Scientist: The target is a CHRD domain-containing protein from Dactylosporangium: MRTVLTAAAALVVGATTGVTPAAAAPAPRSVSLSAYLSGAQEVPKGKGDPDATGIALLQLHRDGRLCYVLRVRNVGGDIDAAHLHRGRPGKNGPVSAPLAAPVWSGSVAACTRVGDRLAWRLRDDPERYYVNVHSSAYPDGALRGQLHRT

The starting minibinder is: DLVDELFDLTLKHRKNKEIFSDVENYLFKIMEQGDQITDETIEEFIEAVKSKDVEKLEELVNQ

All structures and binding outcomes here are predictions, with nothing measured.

What does the binder substitution D1Y do?

Colleague: It is predicted to bind far worse than the start. D1, at the binder's N-terminus, forms a salt bridge with target R71. Tyrosine cannot supply that negative charge, which may be why the variant has no reliable placement on the target.

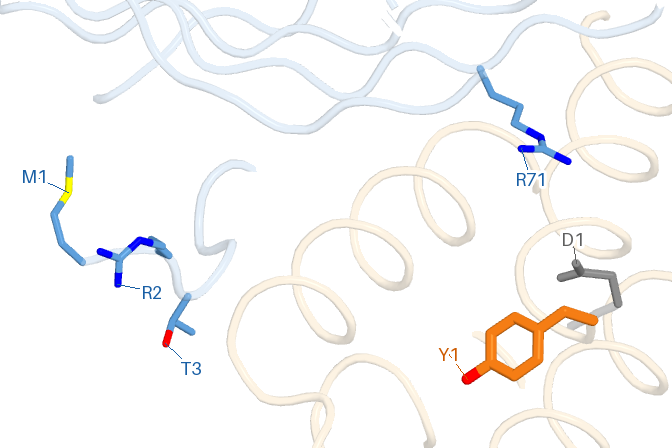
D1Y near target M1, R2, T3 and R71, with the old side chain gray, the new one orange and target residues blue. In every panel, a dashed line is a polar contact in that particular model; only those that persist from model to model count as bonds in the text.

Scientist: What about R14W, in the loop after the binder's first helix?

Colleague: Predicted affinity falls sharply. Arginine only grazes target Y36, and with tryptophan no dependable complex emerges. The large, rigid ring may be hard to accommodate here.

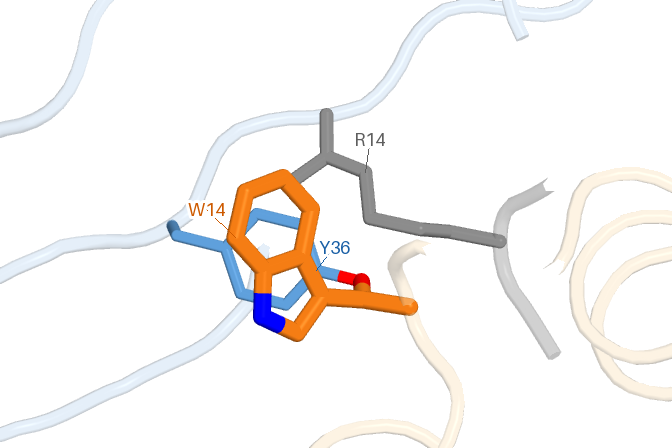
R14W beside target Y36.

Scientist: And L27Y, in the second helix?

Colleague: That variant is far inferior by the score. Leucine lightly touches target L57, whereas tyrosine leaves the docking uncertain. A longer side chain with a polar tip may fit poorly against this hydrophobic patch.

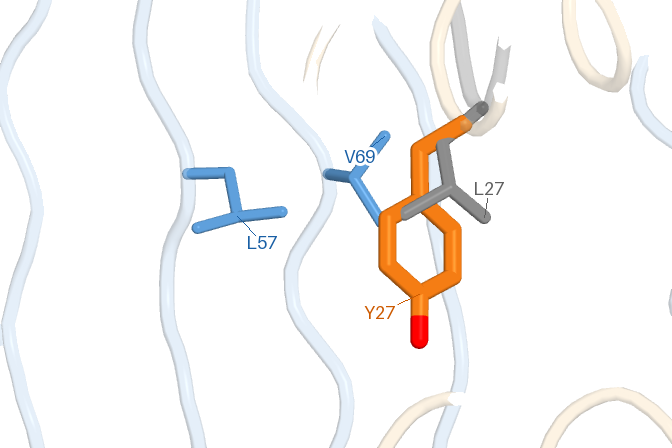
L27Y with target L57 and V69.

Scientist: How do E24N, F28I and T38S fare together?

Colleague: The modelled interface deteriorates badly, with no convincing arrangement left. Binder E24 originally rests on target L57, and F28 lies across target L57, Q59, C67, Y68 and V69, while binder T38 has no lasting contact. Losing the ring is a plausible cause, but the substitutions aren't separated.

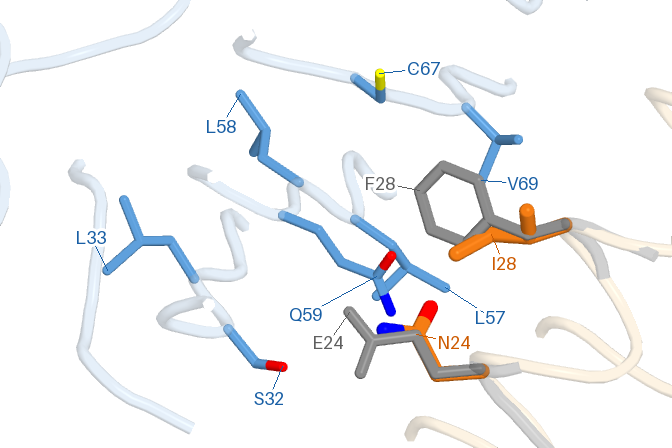
F28I and E24N laid onto the earlier pose, near target L57, Q59, C67 and V69.

Scientist: What happens with D39W, in the third helix?

Colleague: It is predicted to bind far more weakly, and its position becomes uncertain. Binder D39 makes no consistent contact with the target, so the contacts don't explain this.

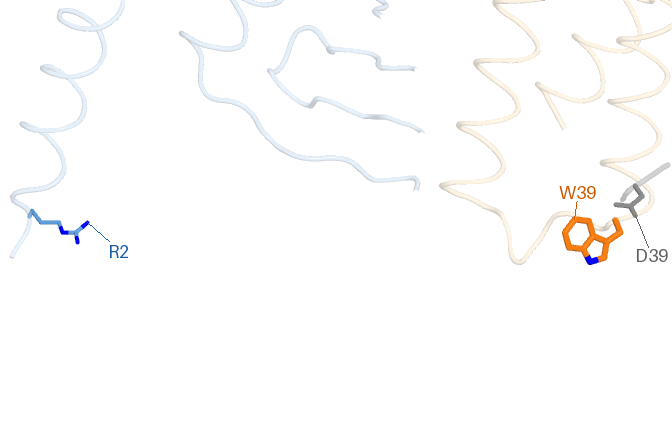
D39W with target R2.

Scientist: And T10A, in the first helix?

Colleague: Predicted affinity falls, so the start remains the best design so far. Threonine brushes target Y36, I55 and L57, while the smaller alanine reaches only L57. Even these light contacts may contribute.

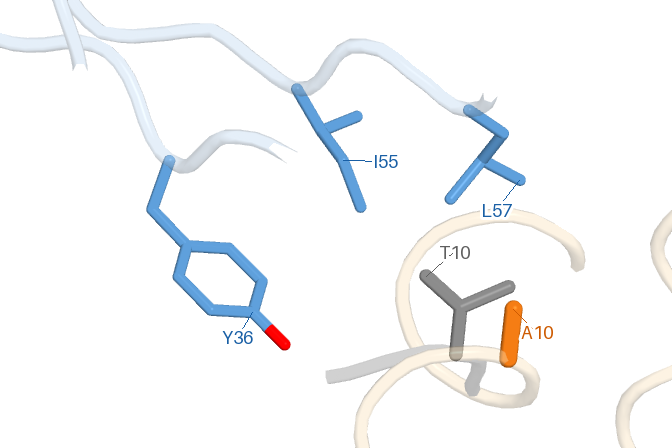
T10A with target Y36, I55 and L57.

Scientist: What about combining F7L, E24K and E32I?

Colleague: That is predicted to bind far worse, and no trustworthy pose emerges. It removes the ring lying on target I55, L57, V69 and R71 and reverses a charge beside L57. Binder E32 has no stable partner at this stage. No single substitution can be blamed.

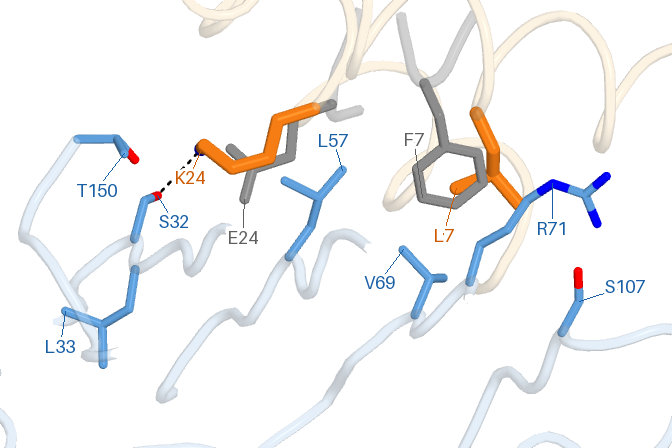
F7L and E24K near target S32, L57, V69 and R71.

Scientist: What does R14I do?

Colleague: Predicted affinity rises greatly, making this the best design so far. Where arginine grazed target Y36, isoleucine sits against target T150, suggesting that a compact hydrophobic side chain suits the spot. Binder L11 also moves from target Y36 to I55 and L57, and binder E24 trades its contact with L57 for a hydrogen bond to target Q59. Binder D1 loses its salt bridge.

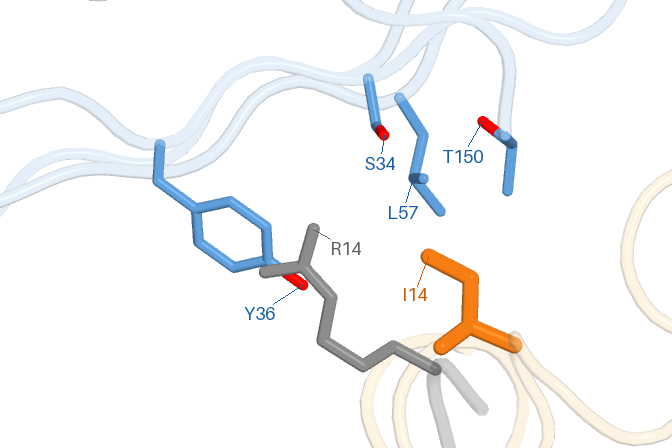
R14I with target S34, Y36, L57 and T150.

Scientist: With R14I carried forward, how does I37K fare?

Colleague: It is far inferior by the score, with no reliable docking. Binder I37 lies in a loop without lasting target contacts, so those offer no explanation. Lysine might disturb the binder's own packing.

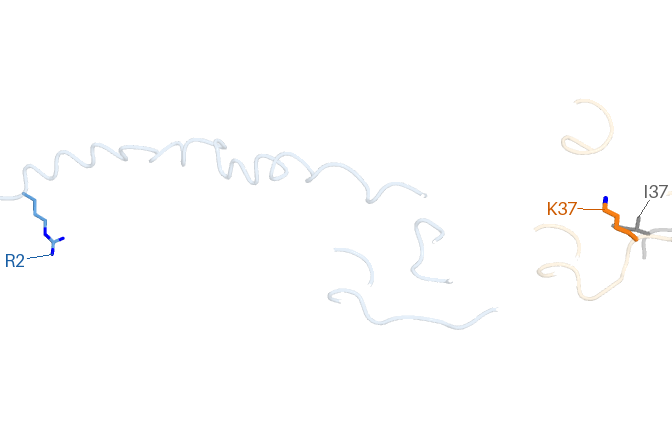
I37K with target R2.

Scientist: And L11E, in the first helix?

Colleague: It is predicted to bind much more weakly. Leucine now rests on target I55 and L57, and with glutamate the placement becomes unclear. Burying a carboxylate against these hydrophobic side chains is probably costly, because they cannot replace its hydrogen bonds to water.

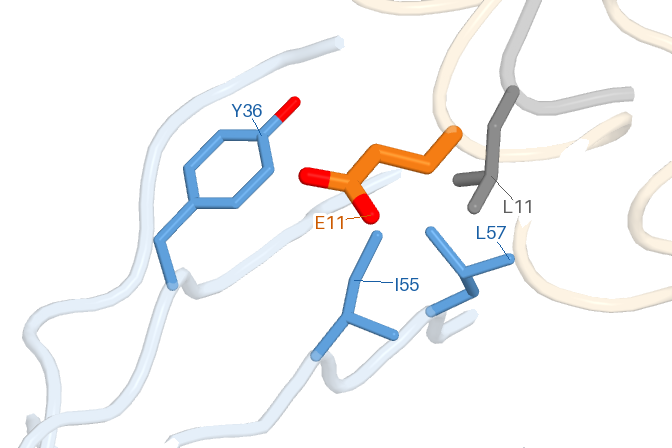
L11E with target Y36, I55 and L57.

Scientist: What comes of I14V?

Colleague: Predicted affinity drops steeply, and the complex is no longer well defined. Valine is just one carbon smaller, but may not fill the space against target T150. With arginine and tryptophan also inferior, the position seems to need a particular size and shape.

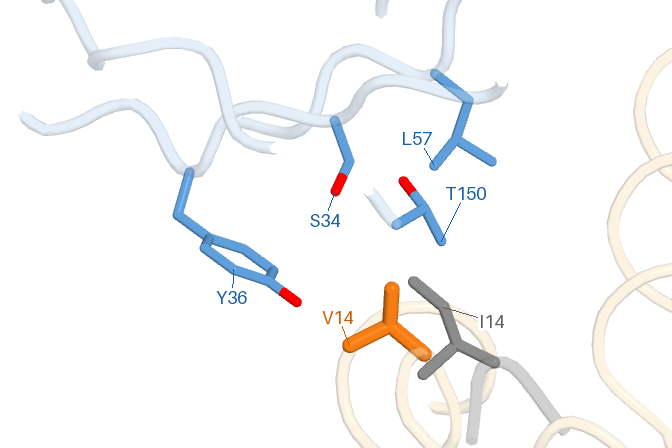
I14V with target S34, Y36, L57 and T150.

Scientist: How about V3L, D8Q and G34D together?

Colleague: The modelled interface deteriorates severely, leaving no dependable pose. Beforehand, binder V3 lies against target L5, binder D8 forms a salt bridge with target R71, and binder G34 skims target R2. Neutralizing D8 could matter, but its effect isn't isolated.

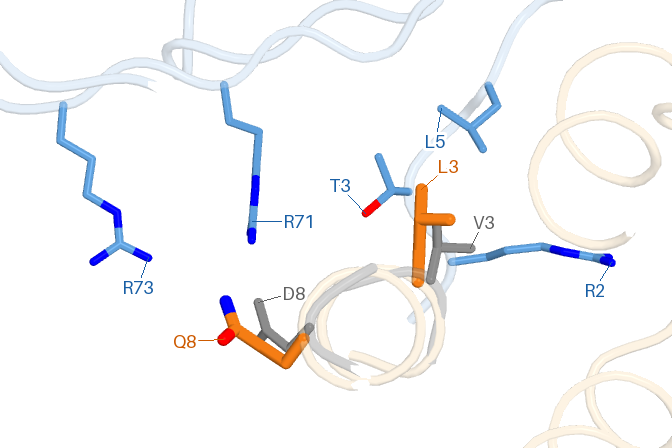
V3L and D8Q laid onto the earlier pose, near target R2, L5, R71 and R73.

Scientist: And D1S, E24H and M31V together?

Colleague: This variant is predicted to bind more tightly and becomes the best design so far. In the second helix, histidine keeps glutamate's hydrogen bond to target S32 and loses the one to Q59, but rests against both and bonds to the backbone of target L58. Valine retains only A109 from methionine's contacts with target C67, A109 and A110. Serine gives up a faint contact with target M1.

The binder also shifts, bringing its L27 onto target V69 and its E32 against target C67, with a hydrogen bond to target H61. The credit can't be divided, and all three substitutions carry forward.

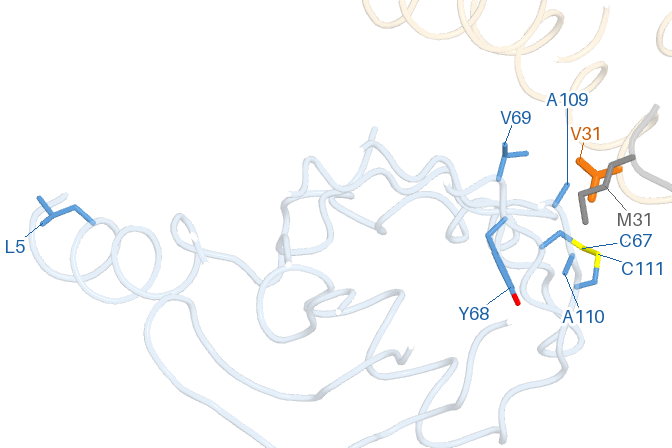
M31V near target C67, V69, A109 and A110.

Scientist: What does E32K do in that design?

Colleague: It is predicted to bind far worse. Besides meeting target H61 and C67, glutamate forms a salt bridge with target R65. Lysine instead lies against target A109, perhaps repelled by R65. In the shifted pose, binder F7 and L11 leave target L57, and binder D8 loses its salt bridge to target R71.

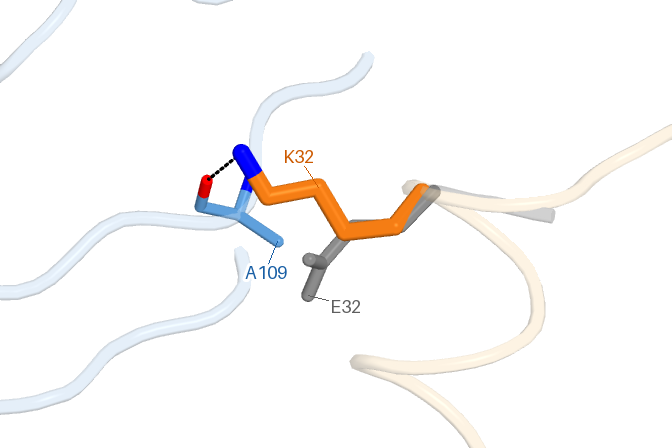
E32K beside target A109, with the old binder laid onto the new pose.

Scientist: What about F7Y, in the first helix?

Colleague: The modelled interface improves, and this becomes the best design so far. Tyrosine keeps the ring against target L57, V69 and R71, while packing on I55 gives way to a hydrogen bond with that residue's backbone. The hydroxyl thus has a partner, which probably explains the gain. Binder E32 also settles against target H61.

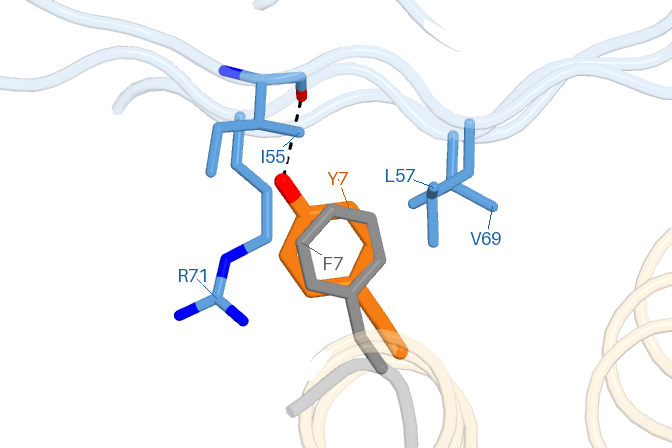
F7Y with target I55, L57, V69 and R71.

Scientist: Keeping F7Y, how does F28I fare alone?

Colleague: Predicted affinity falls a long way. Phenylalanine spans target L57 to Q59 and C67 to V69, but isoleucine reaches only L58, Q59 and Y68. The binder shifts, and its Y7 loses the backbone hydrogen bond. New salt bridges from binder D4 and D8 to target R71 and R73, respectively, don't compensate. A broad, flat ring seems better at covering both strands.

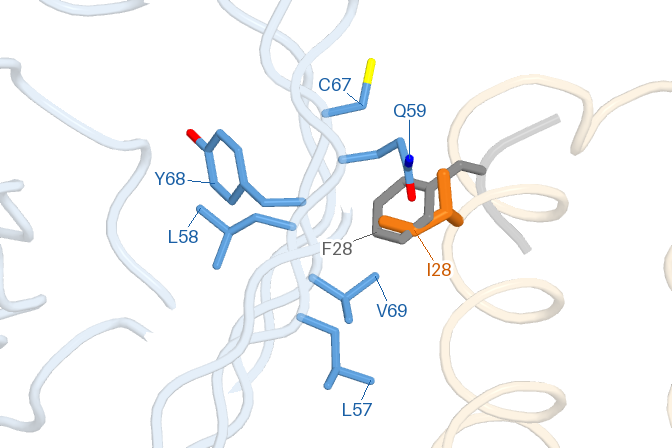
F28I with target L57, L58, Q59, C67, Y68 and V69.

Scientist: And Y7W?

Colleague: It is predicted to bind far more weakly, without a credible docked position. Tryptophan is aromatic too, but it is bulkier and lacks the hydroxyl, so it probably cannot reproduce tyrosine's fit or its bond to the backbone of target I55.

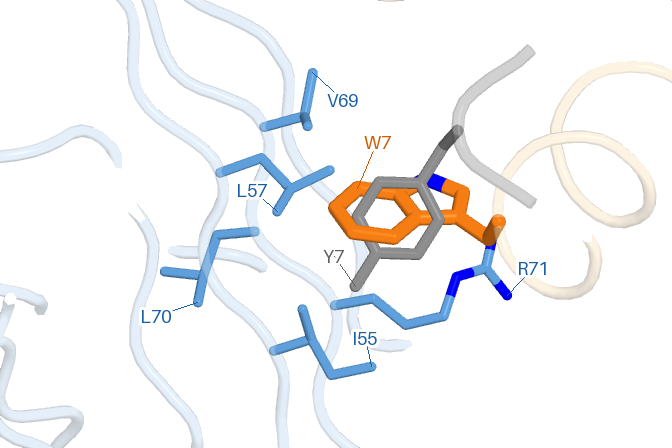
Y7W near target I55, L57, V69 and R71.

Scientist: What does L27Y do in this background?

Colleague: The modelled interface again deteriorates greatly. Leucine rests on target V69, and tyrosine reaches target L57 as well. However, the binder moves, and its Y7 loses both of those contacts and its hydrogen bond. Despite new salt bridges to target R71 and R73, the added ring appears to displace more useful interactions.

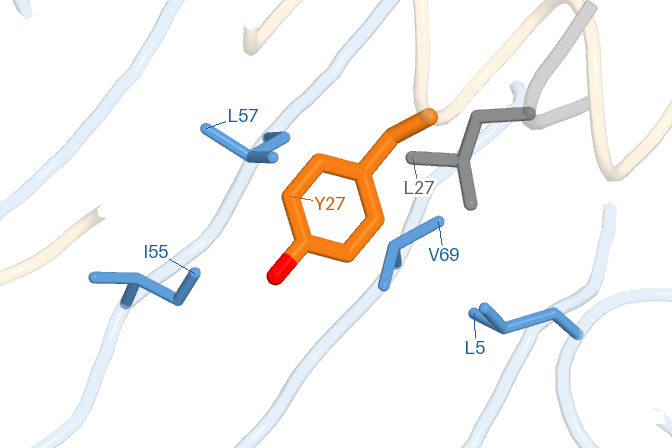
L27Y with target L5, I55, L57 and V69.

Scientist: How do D4E, F28I and V49A fare together?

Colleague: They are far inferior by the score, and the placement is unresolved. Binder D4 only brushes target R71 and S107, and binder V49 has no persistent contact, whereas F28 covers the target's strands. F28I alone is very damaging and could account for this, though the others may contribute.

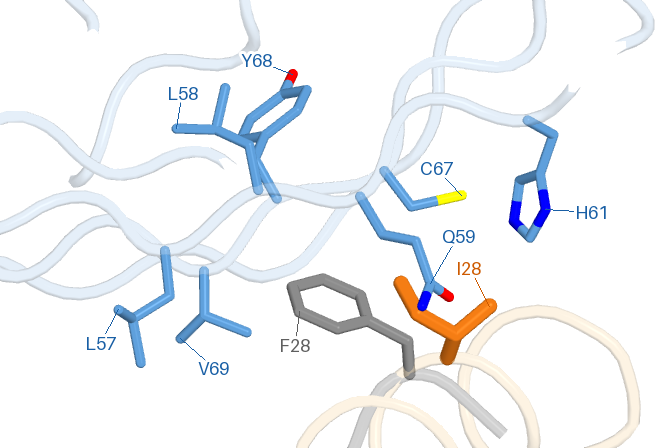
F28I laid onto the earlier pose, near target L57, Q59, C67 and V69.

Scientist: Which design is best overall?

Colleague: The one carrying D1S, F7Y, R14I, E24H and M31V. It is predicted to bind far better than the start, with a confidently modelled interface.

Its sequence is: SLVDELYDLTLKHIKNKEIFSDVHNYLFKIVEQGDQITDETIEEFIEAVKSKDVEKLEELVNQ

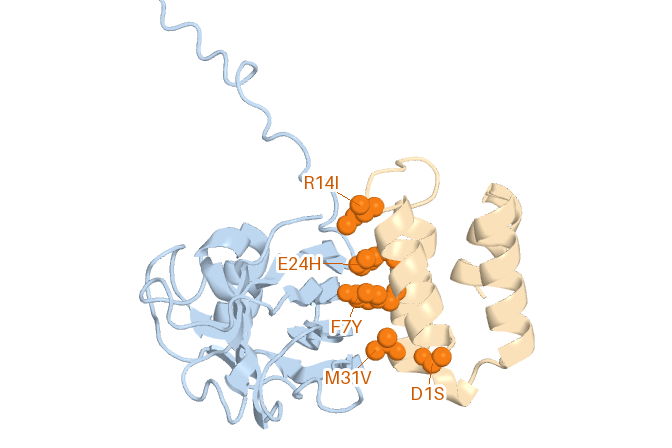
The final complex, with the target pale blue, the binder pale orange and side chains that differ from the start as orange spheres.

Scientist: What does this target want from a binder?

Colleague: The predictions favor hydrophobic cover over the target's strands around I55, L57 and V69. On the binder, that means phenylalanine at 28, leucines at 11 and 27, and a tyrosine at 7 that also bonds to the target's backbone. Binder T10 adds to this cover, I14 and F20 meet target T150, and binder V31 meets target A109.

Around that patch they favor matched polar partners: binder D8 with target R71, binder H24 with target S32 and the L58 backbone, binder N25 with target Q59, and binder E32 with target H61.

They disfavor a negative charge at binder position 11, a positive one at 32, tryptophan at 7 or 14, tyrosine at 27, and smaller side chains at 10, 14 or 28. Positions without lasting target contacts also need care, since both I37K and D39W sharply lower predicted affinity.